Walking a three-helix minibinder across the surface of an ArsR/SmtB family transcription factor

The surface covered here belongs to a metalloregulator of the ArsR/SmtB family from Gammaproteobacteria, a family of DNA-binding repressors that respond to metal ions. The binder lies across helical segments from near the start of the target chain and a helix near its end, together with the loop that follows. Most of this surface is greasy, with a few charged residues around it. Both the structures and the verdicts below were computed; nothing here was measured in an assay.

Target sequence: MASHAVELLKAMANEWRLMILCQLADGEKTVSELQSILGLSQSALSQHLAVLRRERVVSARKHAQSVSYSLAGEAAPKVMHTLHEVFCEAQGGE
Starting binder: MREENKEYLEAAKSGSEEDQAEAAKNFIEIVLNLLNFDDYDPDELIEVGIELIKIFLRIRRRFN

Predicted starting complex, target first:
């Protein structure tokens, strides 16, 4: 019904947000882990995660005192997988 | 099913902006078929897909 593909890809087509997604591609990560890896302020990371969550690219999970994020649904994992297969085939060395 | 496309990889890595746009169009078509999205603007989707691929290649170098 809606143009979900365009909005999903728009949410992913940002340097910081795509870096977040690359980190989530192999598993769930906490906000603290993402902050440490990316070097973003808490407010900047929170804003990017909110965009990704709103477009259902990621989902949040609370566990005790921490919040973790993972890729959500079927679309985002498939897009990330395809990006890696097509454009990162040489990551193993050549 | 063999849906790998070495031509997309080569265009994305070595090519001009026109070659990269062509690779993005083919990549987006593959992704759309996988996701079964029917309600989209093909021109806008291709433009976003090109941007997505360019960003991905840029950050891949930063993390590897």
């Amino acid at each position: 019904m809606a143009s979900h593909a365009v909005e999903l890809l728009k949410a992913m087509a940002n340097e910081w947000r795509l870096m977040i997604l690359c980190q989530l591609a192999d598993g769930e990560k906490t906000v603290s882990e993402l902050q440490s890896i990316l070097g973003l302020s808490q407010s900047a990371l929170s804003q990017h995660l909110a965009v990704l969550r709103r477009e259902r690219v990621v989902s949040a999970r609370k566990h005790a005192q921490s919040v973790s994020y993972s890729l959500a649904g079927e679309a985002a994992p498939k897009v990330m997988h395809t990006l890696h297969e097509v454009f990162c085939e040489a990551q193993g060395g050549e | 099913m063999r849906e790998e496309n070495k031509e997309y990889l080569e265009a994305a890595k070595s090519g001009s902006e026109e070659d990269q746009a062509e690779a993005a169009k083919n990549f987006i078509e593959i992704v759309l078929n996988l996701l079964n999205f029917d309600d989209y603007d093909p021109d806008e989707l291709i433009e976003v897909g090109i941007e997505l691929i360019k960003i991905f290649l840029r950050i891949r170098r930063r993390f590897n």

On the target, the early part of the site runs from Ala2 to Met19, with a short loop at Ala13 and Asn14. The late part runs from Ala75 to Phe87 and on into the loop at Cys88, Glu89 and Ala90. The binder is a 64-residue bundle of three helices. In the starting model its helix 1 sat near the target's Val86 and Phe87, helix 2 lay along the target's Thr82, and helix 3 crossed the early segments and reached over to the target's Leu83 and Phe87. Each trial below altered the incumbent, meaning the best design so far, and was compared with it.

1. The first trial combined N5D on the binder's helix 1 with R60E on helix 3. N5D/R60E likely leaves complex formation unaffected, by prediction, so the starting design remained the incumbent. Binder residue 5 had no steady contact with the target as either Asn or Asp. Arg60 packed against the target's Cys88, and Glu60 did the same. The charge at position 60 was reversed, but the modelled contact there survived, which may be why little changed.

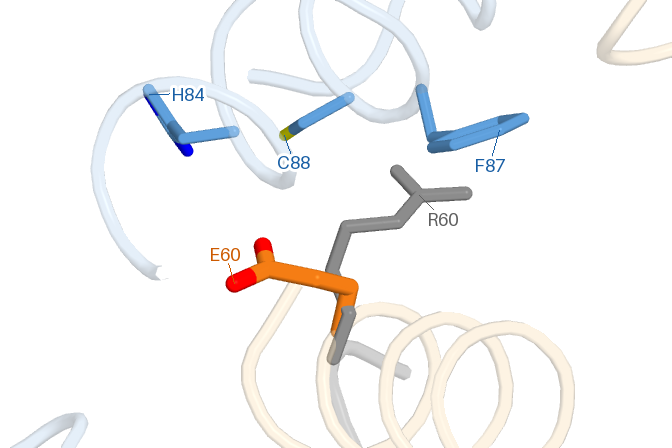
Close-up of R60E, with the old side chain in gray, the new one in orange and the target's His84, Phe87 and Cys88 in blue. Here and below, any dashes link polar atoms that lie close in one sampled model; the text goes by what most predictions agree on, which may be fewer bonds.

2. Four substitutions on the binder's helix 3 came together: F56W, R58V, R62Y and F63A. With F56W/R58V/R62Y/F63A, the predicted affinity of the binder for the target falls, and the incumbent stood. Before the change, Phe56 filled a greasy pocket formed by the target's Leu18, Cys22, Leu83, His84, Phe87 and Cys88. Arg62 formed a salt bridge with the target's Glu15, Arg58 lightly touched that same Glu15, and Phe63 packed on the target's Met19. The variant's placement on the target was too uncertain for its new contacts to be read. Trp is bulkier than Phe and may have fitted the pocket poorly, but the four changes cannot be told apart.

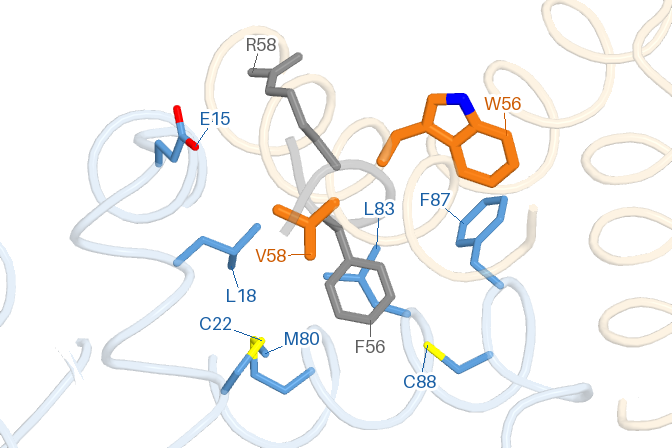
Close-up of F56W and R58V, with the variant laid onto the earlier design's pose, near the target's Glu15, Leu18, Cys22, Met80, Leu83, Phe87 and Cys88.

3. Next came L9A on the binder's helix 1 and F63N near the end of helix 3. L9A/F63N may render the binder, relative to the incumbent, equally potent at binding the target, as far as the model can tell, and neither was kept. Leu9 had packed on the target's Phe87, while Ala9 made only light contact with the target's Val86 and Phe87. Asn63 lost the hold that Phe63 had on the target's Met19, and the binder's Ile59 no longer reached the target's Glu15. Both side chains may have sat at the rim, where lost greasy contact costs little.

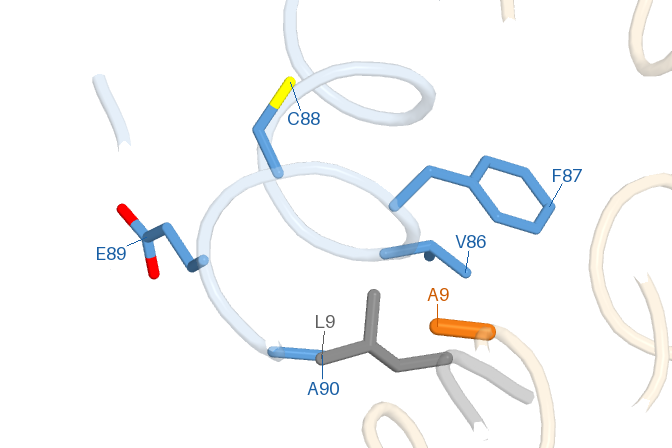
Close-up of L9A, with the target's Val86, Phe87, Cys88, Glu89 and Ala90.

4. A single substitution followed, F37Y, in the loop between the binder's helices 2 and 3. F37Y in the binder, when compared with the incumbent, produces equivalent predicted binding, so Phe37 stayed. Both Phe37 and Tyr37 packed on the target's Ala5. Elsewhere, the binder's Leu45 lost its contact with the target's Leu9. Tyr is essentially Phe with a hydroxyl added, so the aromatic contact probably carried over, and the hydroxyl found no partner on the target.

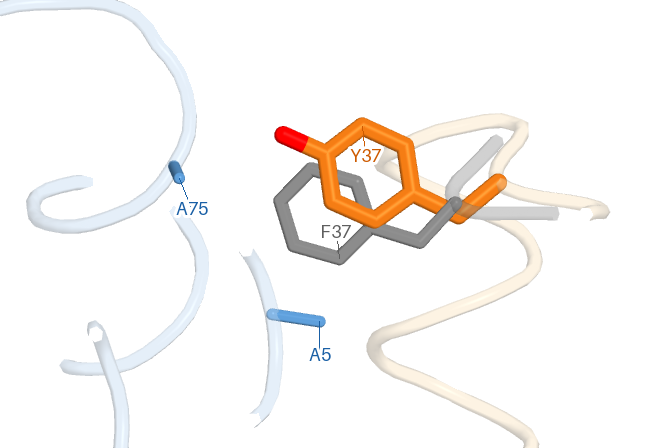
Close-up of F37Y, with the target's Ala5 and Ala75.

5. This trial paired K13L on the binder's helix 1 with V31Q on helix 2. One substitution added a greasy side chain and the other removed one: K13L/V31Q in the binder, by prediction, leaves binding to the target as is. The incumbent was unchanged. Lys13 had no steady contact, whereas Leu13 packed on the target's Phe87. Gln31 still packed on the target's Thr82, as Val31 had. Among the neighbors, the binder's Phe27 exchanged the target's Leu83 for Val86, Leu32 reached the target's Leu9, and Phe37 reached Ala75. The extra contacts brought no predicted gain, and the model does not show why.

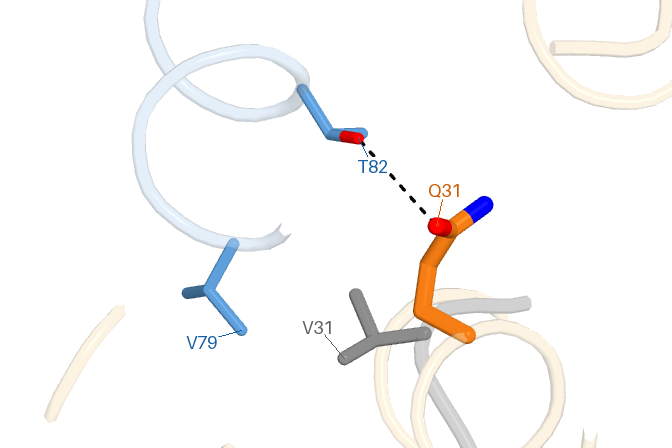
Close-up of V31Q, with the target's Val79 and Thr82.

6. Four substitutions were made at once: D38T in the loop, and I59L, R60E and R62E on the binder's helix 3. D38T/I59L/R60E/R62E likely favors complex formation, by prediction, and all four were carried forward into a new incumbent. Residue 38 had no steady target contact before or after. Leu59 kept Ile59's packing on the target's Glu15, Leu18 and Met19. Glu60 only brushed the target's His84 and Cys88, where Arg60 had packed on Cys88. Arg62 had bridged to the target's Glu15, but Glu62 placed a like charge near it. The binder's Phe56 lost Cys88 and Leu57 lost Phe87, while Ile30 gained Thr82. These contacts do not explain the improvement, and no one substitution can be credited.

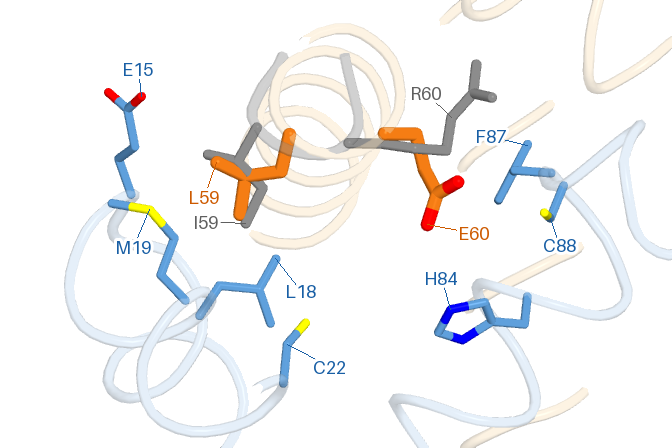
Close-up of I59L and R60E, with the target's Glu15, Leu18, Met19, Cys22, His84, Phe87 and Cys88.

7. The pair here was M1H, at the very start of the binder, and L9D on helix 1. With M1H/L9D, the predicted affinity of the binder for the target stays where it was, and the incumbent was retained. Met1 had lightly touched the target's Val86, Cys88, Glu89 and Gly92, but His1 touched nothing steadily. Leu9 had packed on the target's Phe87 and Glu89, contacts that Asp9 gave up. The binder's Asn5 and Ala12 also lost their packing on Val86 and Phe87, respectively, though Ala23 gained Phe87. As with L9A, this edge of the interface seems to tolerate lost greasy contact.

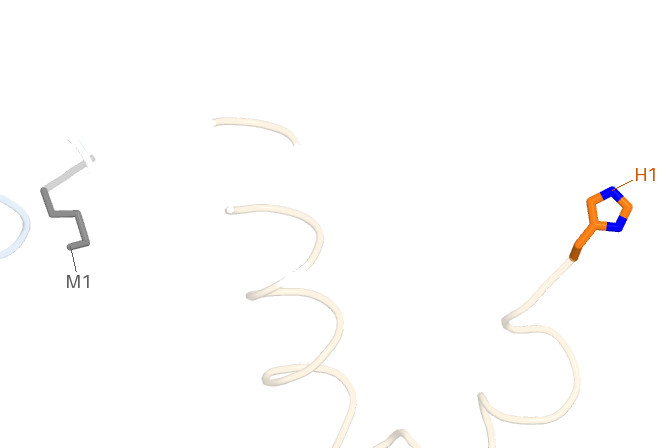
Close-up of M1H, with the old binder laid onto the new pose; no target residue lies close enough to be drawn.

8. L9E on the binder's helix 1 was combined with V48M on helix 3. L9E/V48M may render the binder, relative to the incumbent, less potent at binding the target, according to the prediction, and the pair was dropped. Glu9 lost Leu9's packing on the target's Phe87 and Glu89. Met48 kept Val48's contacts with the target's Leu9 and Lys10. The binder's Ala12 and Phe56 both lost Phe87, and Val31 lost Thr82, although Phe56 and Glu60 now packed on Cys88. A negative charge near the target's Glu89 looks unhelpful, yet Asp9 had carried one without a predicted loss, so the cause remains open.

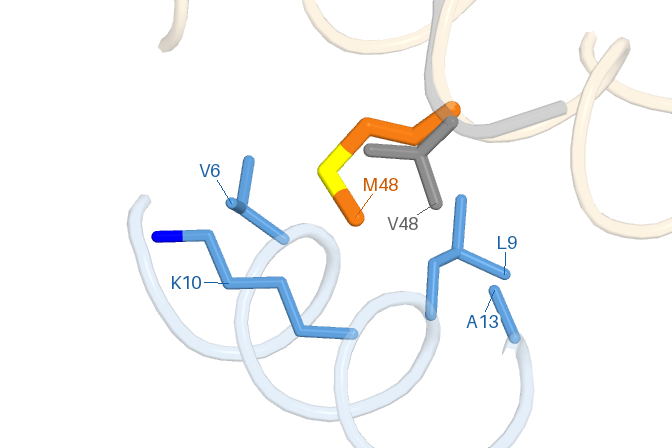
Close-up of V48M, with the target's Val6, Leu9, Lys10 and Ala13.

9. Two leucines were trimmed together, L35V on the binder's helix 2 and L52A on helix 3. L35V/L52A in the binder, when compared with the incumbent, produces much looser predicted binding, and neither was kept. Leu35 had packed on the target's Ala75 and Lys78. Leu52 had sat among the target's Met12, Ala13, Leu18 and Leu83, touching both the early and the late parts of the site. The model could no longer place the variant reliably, so its contacts cannot be compared. Smaller side chains bury less greasy surface, a likely reason for the large drop, though the two changes were never separated.

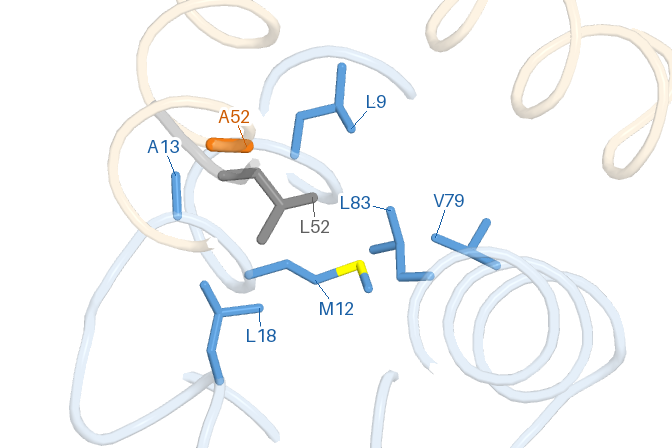
Close-up of L52A, with the target's Leu9, Met12, Ala13, Leu18, Val79 and Leu83.

10. F37I in the loop was joined by L45M on the binder's helix 3. Both replaced one greasy side chain with another: F37I/L45M in the binder, by prediction, strengthens binding to the target. Ile37 and Met45 were carried forward. Phe37 had packed on the target's His4, Ala5 and Leu8, while Ile37 kept only Ala5. Met45 held the same neighbors as Leu45, namely the target's Ala5, Val6 and Leu9. The contacts therefore offer no explanation for the gain, and the two substitutions share it.

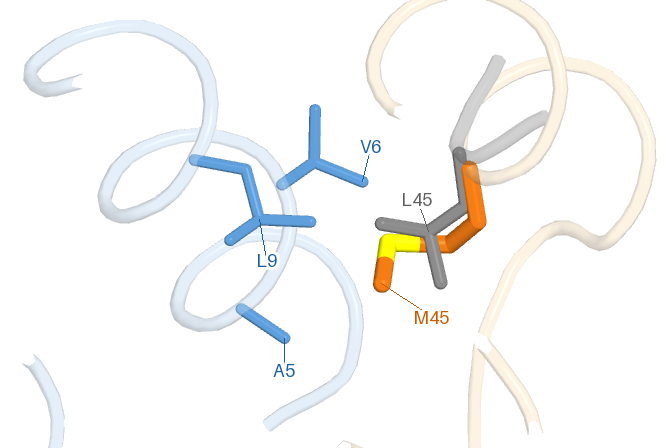
Close-up of L45M, with the target's Ala5, Val6 and Leu9.

11. A lone substitution, N26Y, was made on the binder's helix 2. N26Y likely favors complex formation, by prediction, and Tyr26 joined the incumbent. Asn26 had barely brushed the target's Val86, while Tyr26 packed firmly against it, and the neighboring Ala23 of the binder gained contact with the target's Phe87. A large aromatic ring can cover more of a greasy valine than a small polar Asn can, which probably accounts for the improvement. Because nothing else was altered, the predicted gain belongs to this substitution.

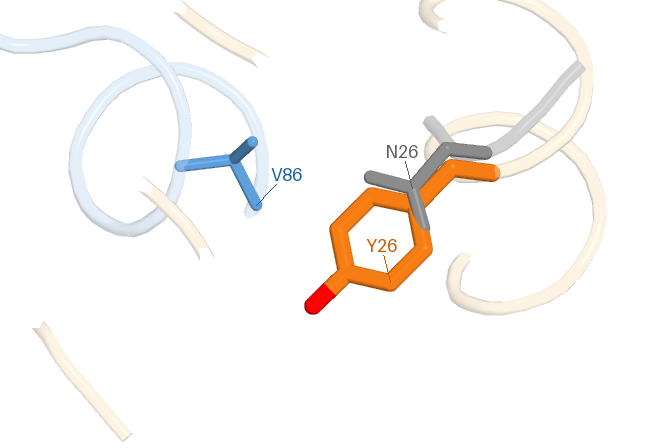
Close-up of N26Y, with the target's Val86.

12. N5D on the binder's helix 1 was tried again, this time with L34K on helix 2. With N5D/L34K, the predicted affinity of the binder for the target falls, and the incumbent kept Asn5 and Leu34. By now the side chain of Asn5 was hydrogen-bonded to the backbone of the target's Glu85. Asp5 lost that bond but still packed on Val86. Leu34 had packed on the target's Lys78, and its backbone hydrogen bond to Lys78 persisted in the variant. Lys34 added a hydrogen bond to Thr82 and a salt bridge with Glu85. The binder's Ile37 lost the target's Ala5, while Met1 gained Glu89 and Ile55 gained Leu18. With gains and losses mixed, the contacts do not settle the cause.

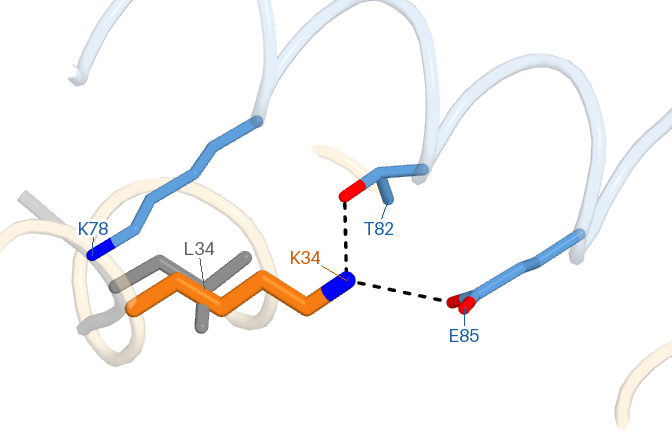
Close-up of L34K, with the target's Lys78, Thr82 and Glu85.

13. Two substitutions fell on the binder's helix 3, M45Y and F56L. M45Y/F56L may render the binder, relative to the incumbent, far less potent at binding the target, in the model's estimate, and both were discarded. Tyr45 gained a side-chain hydrogen bond to the backbone of the target's Ala2 and kept Val6 and Leu9, but lost Ala5. Leu56 held on to the target's Leu18 and Phe87 but gave up Leu83 and His84. On helix 1, Asn5 lost its bond to Glu85, Leu9 lost Glu89 and Ala12 lost Phe87, while Phe27 gained Val86. Leu is smaller than Phe and has no ring, so a less well-filled pocket is a plausible contributor.

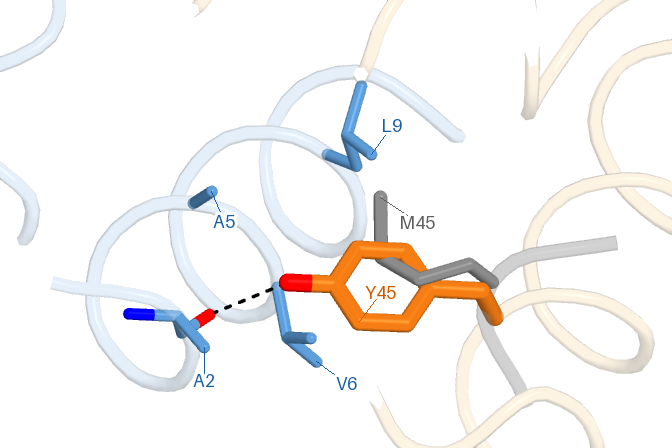
Close-up of M45Y, with the target's Ala2, Ala5, Val6 and Leu9.

14. D39N in the loop and P42E at the start of the binder's helix 3 were tested together. D39N/P42E in the binder, when compared with the incumbent, produces equivalent predicted binding, so Asp39 and Pro42 remained. Asp39 had barely touched the target's Ala2, and Asn39 formed a backbone hydrogen bond to the target's Ser3. Residue 42 had no steady contact as either Pro or Glu. Both positions lie at the margin of the interface, which may be why the changes mattered so little.

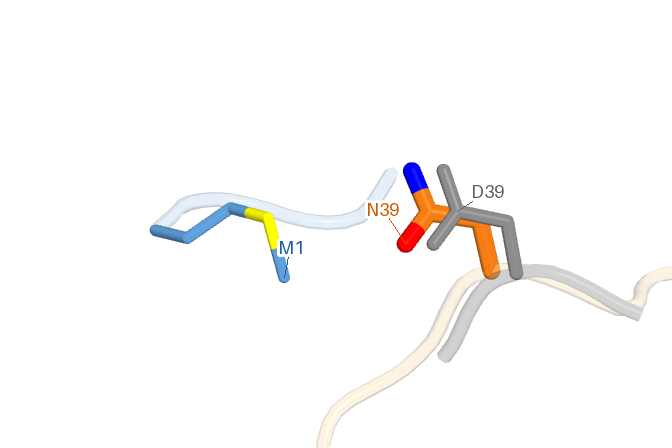
Close-up of D39N, with the target's Met1.

15. I37V in the loop came with E44Q on the binder's helix 3. Both were modest changes in size: I37V/E44Q in the binder, by prediction, leaves binding to the target as is. The incumbent held. Val37 packed on the target's Ala5 just as Ile37 had, and Gln44 packed on the target's Val6 just as Glu44 had. The binder's Ile55 also gained the target's Leu18. Val is still greasy and Gln is close to Glu in size, so the local packing was probably preserved.

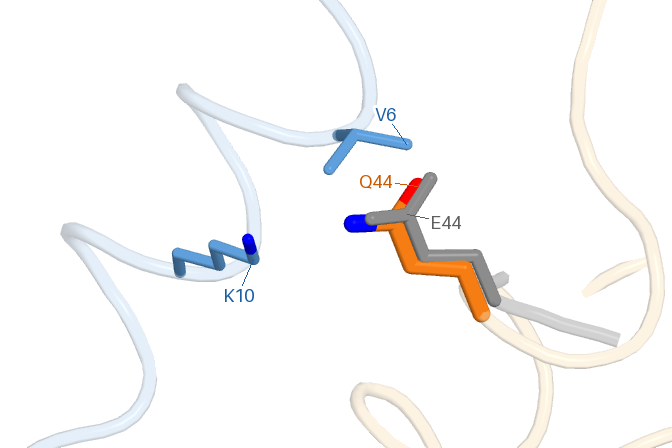
Close-up of E44Q, with the target's Val6 and Lys10.

16. K6R and L9S were both made on the binder's helix 1. K6R/L9S likely favors complex formation, by prediction, and both were carried into the incumbent. Residue 6 had no steady contact as either Lys or Arg. Leu9 had packed on the target's Phe87 and Glu89. Ser9 gave up Glu89, kept Phe87 and gained a side-chain hydrogen bond to the backbone of Phe87. The binder's Ala23 lost Phe87, and Leu34 no longer packed on Lys78. A small, uncharged polar side chain may suit this edge by bonding to the backbone there, although K6R was never tested apart from it.

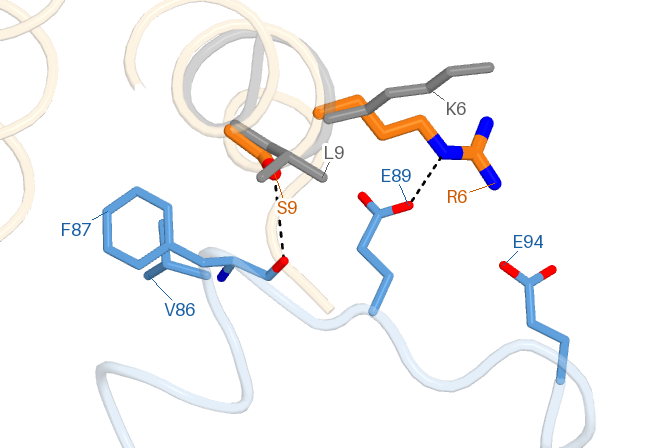
Close-up of L9S and K6R, with the target's Val86, Phe87, Glu89 and Glu94.

17. L34K on the binder's helix 2 returned, now alone. With L34K, the predicted affinity of the binder for the target stays where it was, and Leu34 was kept. Leu34 now only grazed the target's Lys78 and Thr82. Lys34 made a backbone hydrogen bond to Lys78, a hydrogen bond to Thr82 and a salt bridge with Glu85. These polar contacts look attractive, but charged groups must give up water to pair, which could cancel much of the benefit.

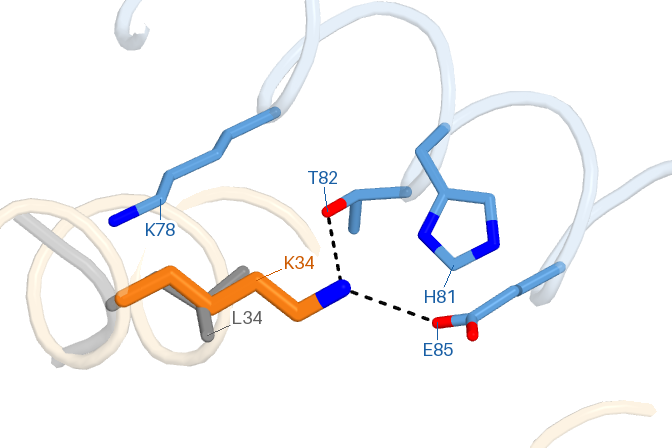
Close-up of L34K, with the target's Lys78, His81, Thr82 and Glu85.

18. D39N in the loop was paired with M45A on the binder's helix 3. D39N/M45A may render the binder, relative to the incumbent, equally potent at binding the target, so far as the prediction shows, and neither was adopted. Asn39 packed on the target's Ala2, which Asp39 had only brushed. Met45 had packed on the target's Ala5, Val6 and Leu9, but Ala45 just touched Val6. Much of the greasy contact at position 45 was lost without a predicted penalty, and the contacts do not make clear why.

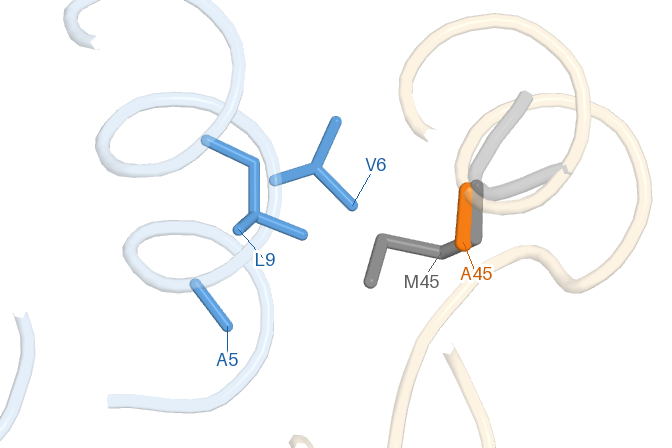
Close-up of M45A, with the target's Ala5, Val6 and Leu9.

19. The last trial joined N5D on the binder's helix 1 with D39N in the loop. N5D/D39N in the binder, when compared with the incumbent, produces equivalent predicted binding, so Asn5 and Asp39 stayed. Asp5 lost the side-chain hydrogen bond to the backbone of the target's Glu85 but still packed on Val86. Asn39 lost even the light touch that Asp39 had on Ala2. The retained packing on Val86 may matter more here than the hydrogen bond.

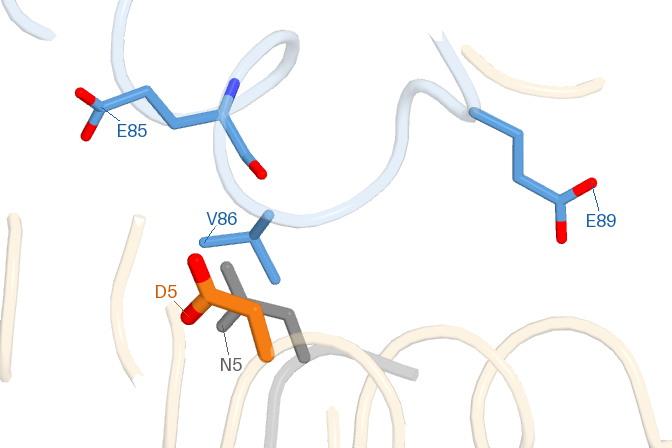
Close-up of N5D, with the target's Glu85, Val86 and Glu89.

The overall best is therefore the incumbent left by trial 16. It differs from the starting design by K6R, L9S, N26Y, F37I, D38T, L45M, I59L, R60E and R62E, and it is predicted to bind far better than the start. Its modelled interface is confident, with the binder's Arg58 now bridging to the target's Glu15 and Glu44 to Lys10.

Final binder: MREENREYSEAAKSGSEEDQAEAAKYFIEIVLNLLNITDYDPDEMIEVGIELIKIFLRLEREFN

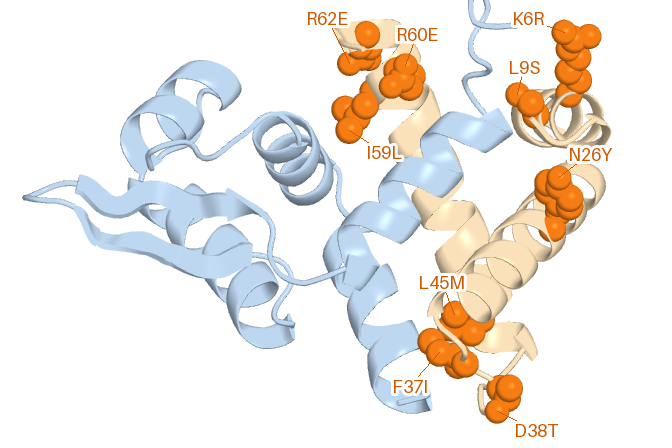
The whole final complex, with the target in pale blue, the binder in pale orange and the side chains that differ from the start as orange spheres.

What this target wants from a binder, as far as the predictions go, is first a greasy core. They favor keeping Leu at binder positions 35 and 52, facing the target's Ala75 and Lys78 and its Met12, Ala13, Leu18 and Leu83. Trimming both was very costly, though which mattered more is unknown. Phe56 is best left alone, since both the larger Trp and the smaller Leu appeared only in variants that fared worse, always alongside other changes.

The clearest single lesson is at position 26, where an aromatic side chain against the target's Val86 is favored over a small polar one. At position 9, by the target's Phe87, a small uncharged polar residue such as Ser looks suitable. Ala and Asp were tolerated there, while Glu appeared in a variant that lost ground. At position 37, facing the target's Ala5, Ile and Val both seem to serve. Position 45 accepted Met and even Ala, but Tyr is a risk, having been tried only beside F56L.

Near the target's Glu15, Glu at binder position 62 belonged to an improved set despite its like charge, so opposite charges there are not a strict requirement. Positions 5, 34 and 39 appear forgiving, and the polar contacts gained at 34 brought no predicted benefit by themselves. The predictions thus favor protecting the buried greasy contacts first, adding aromatic cover at Val86, and not counting on an extra salt bridge at the rim to improve binding.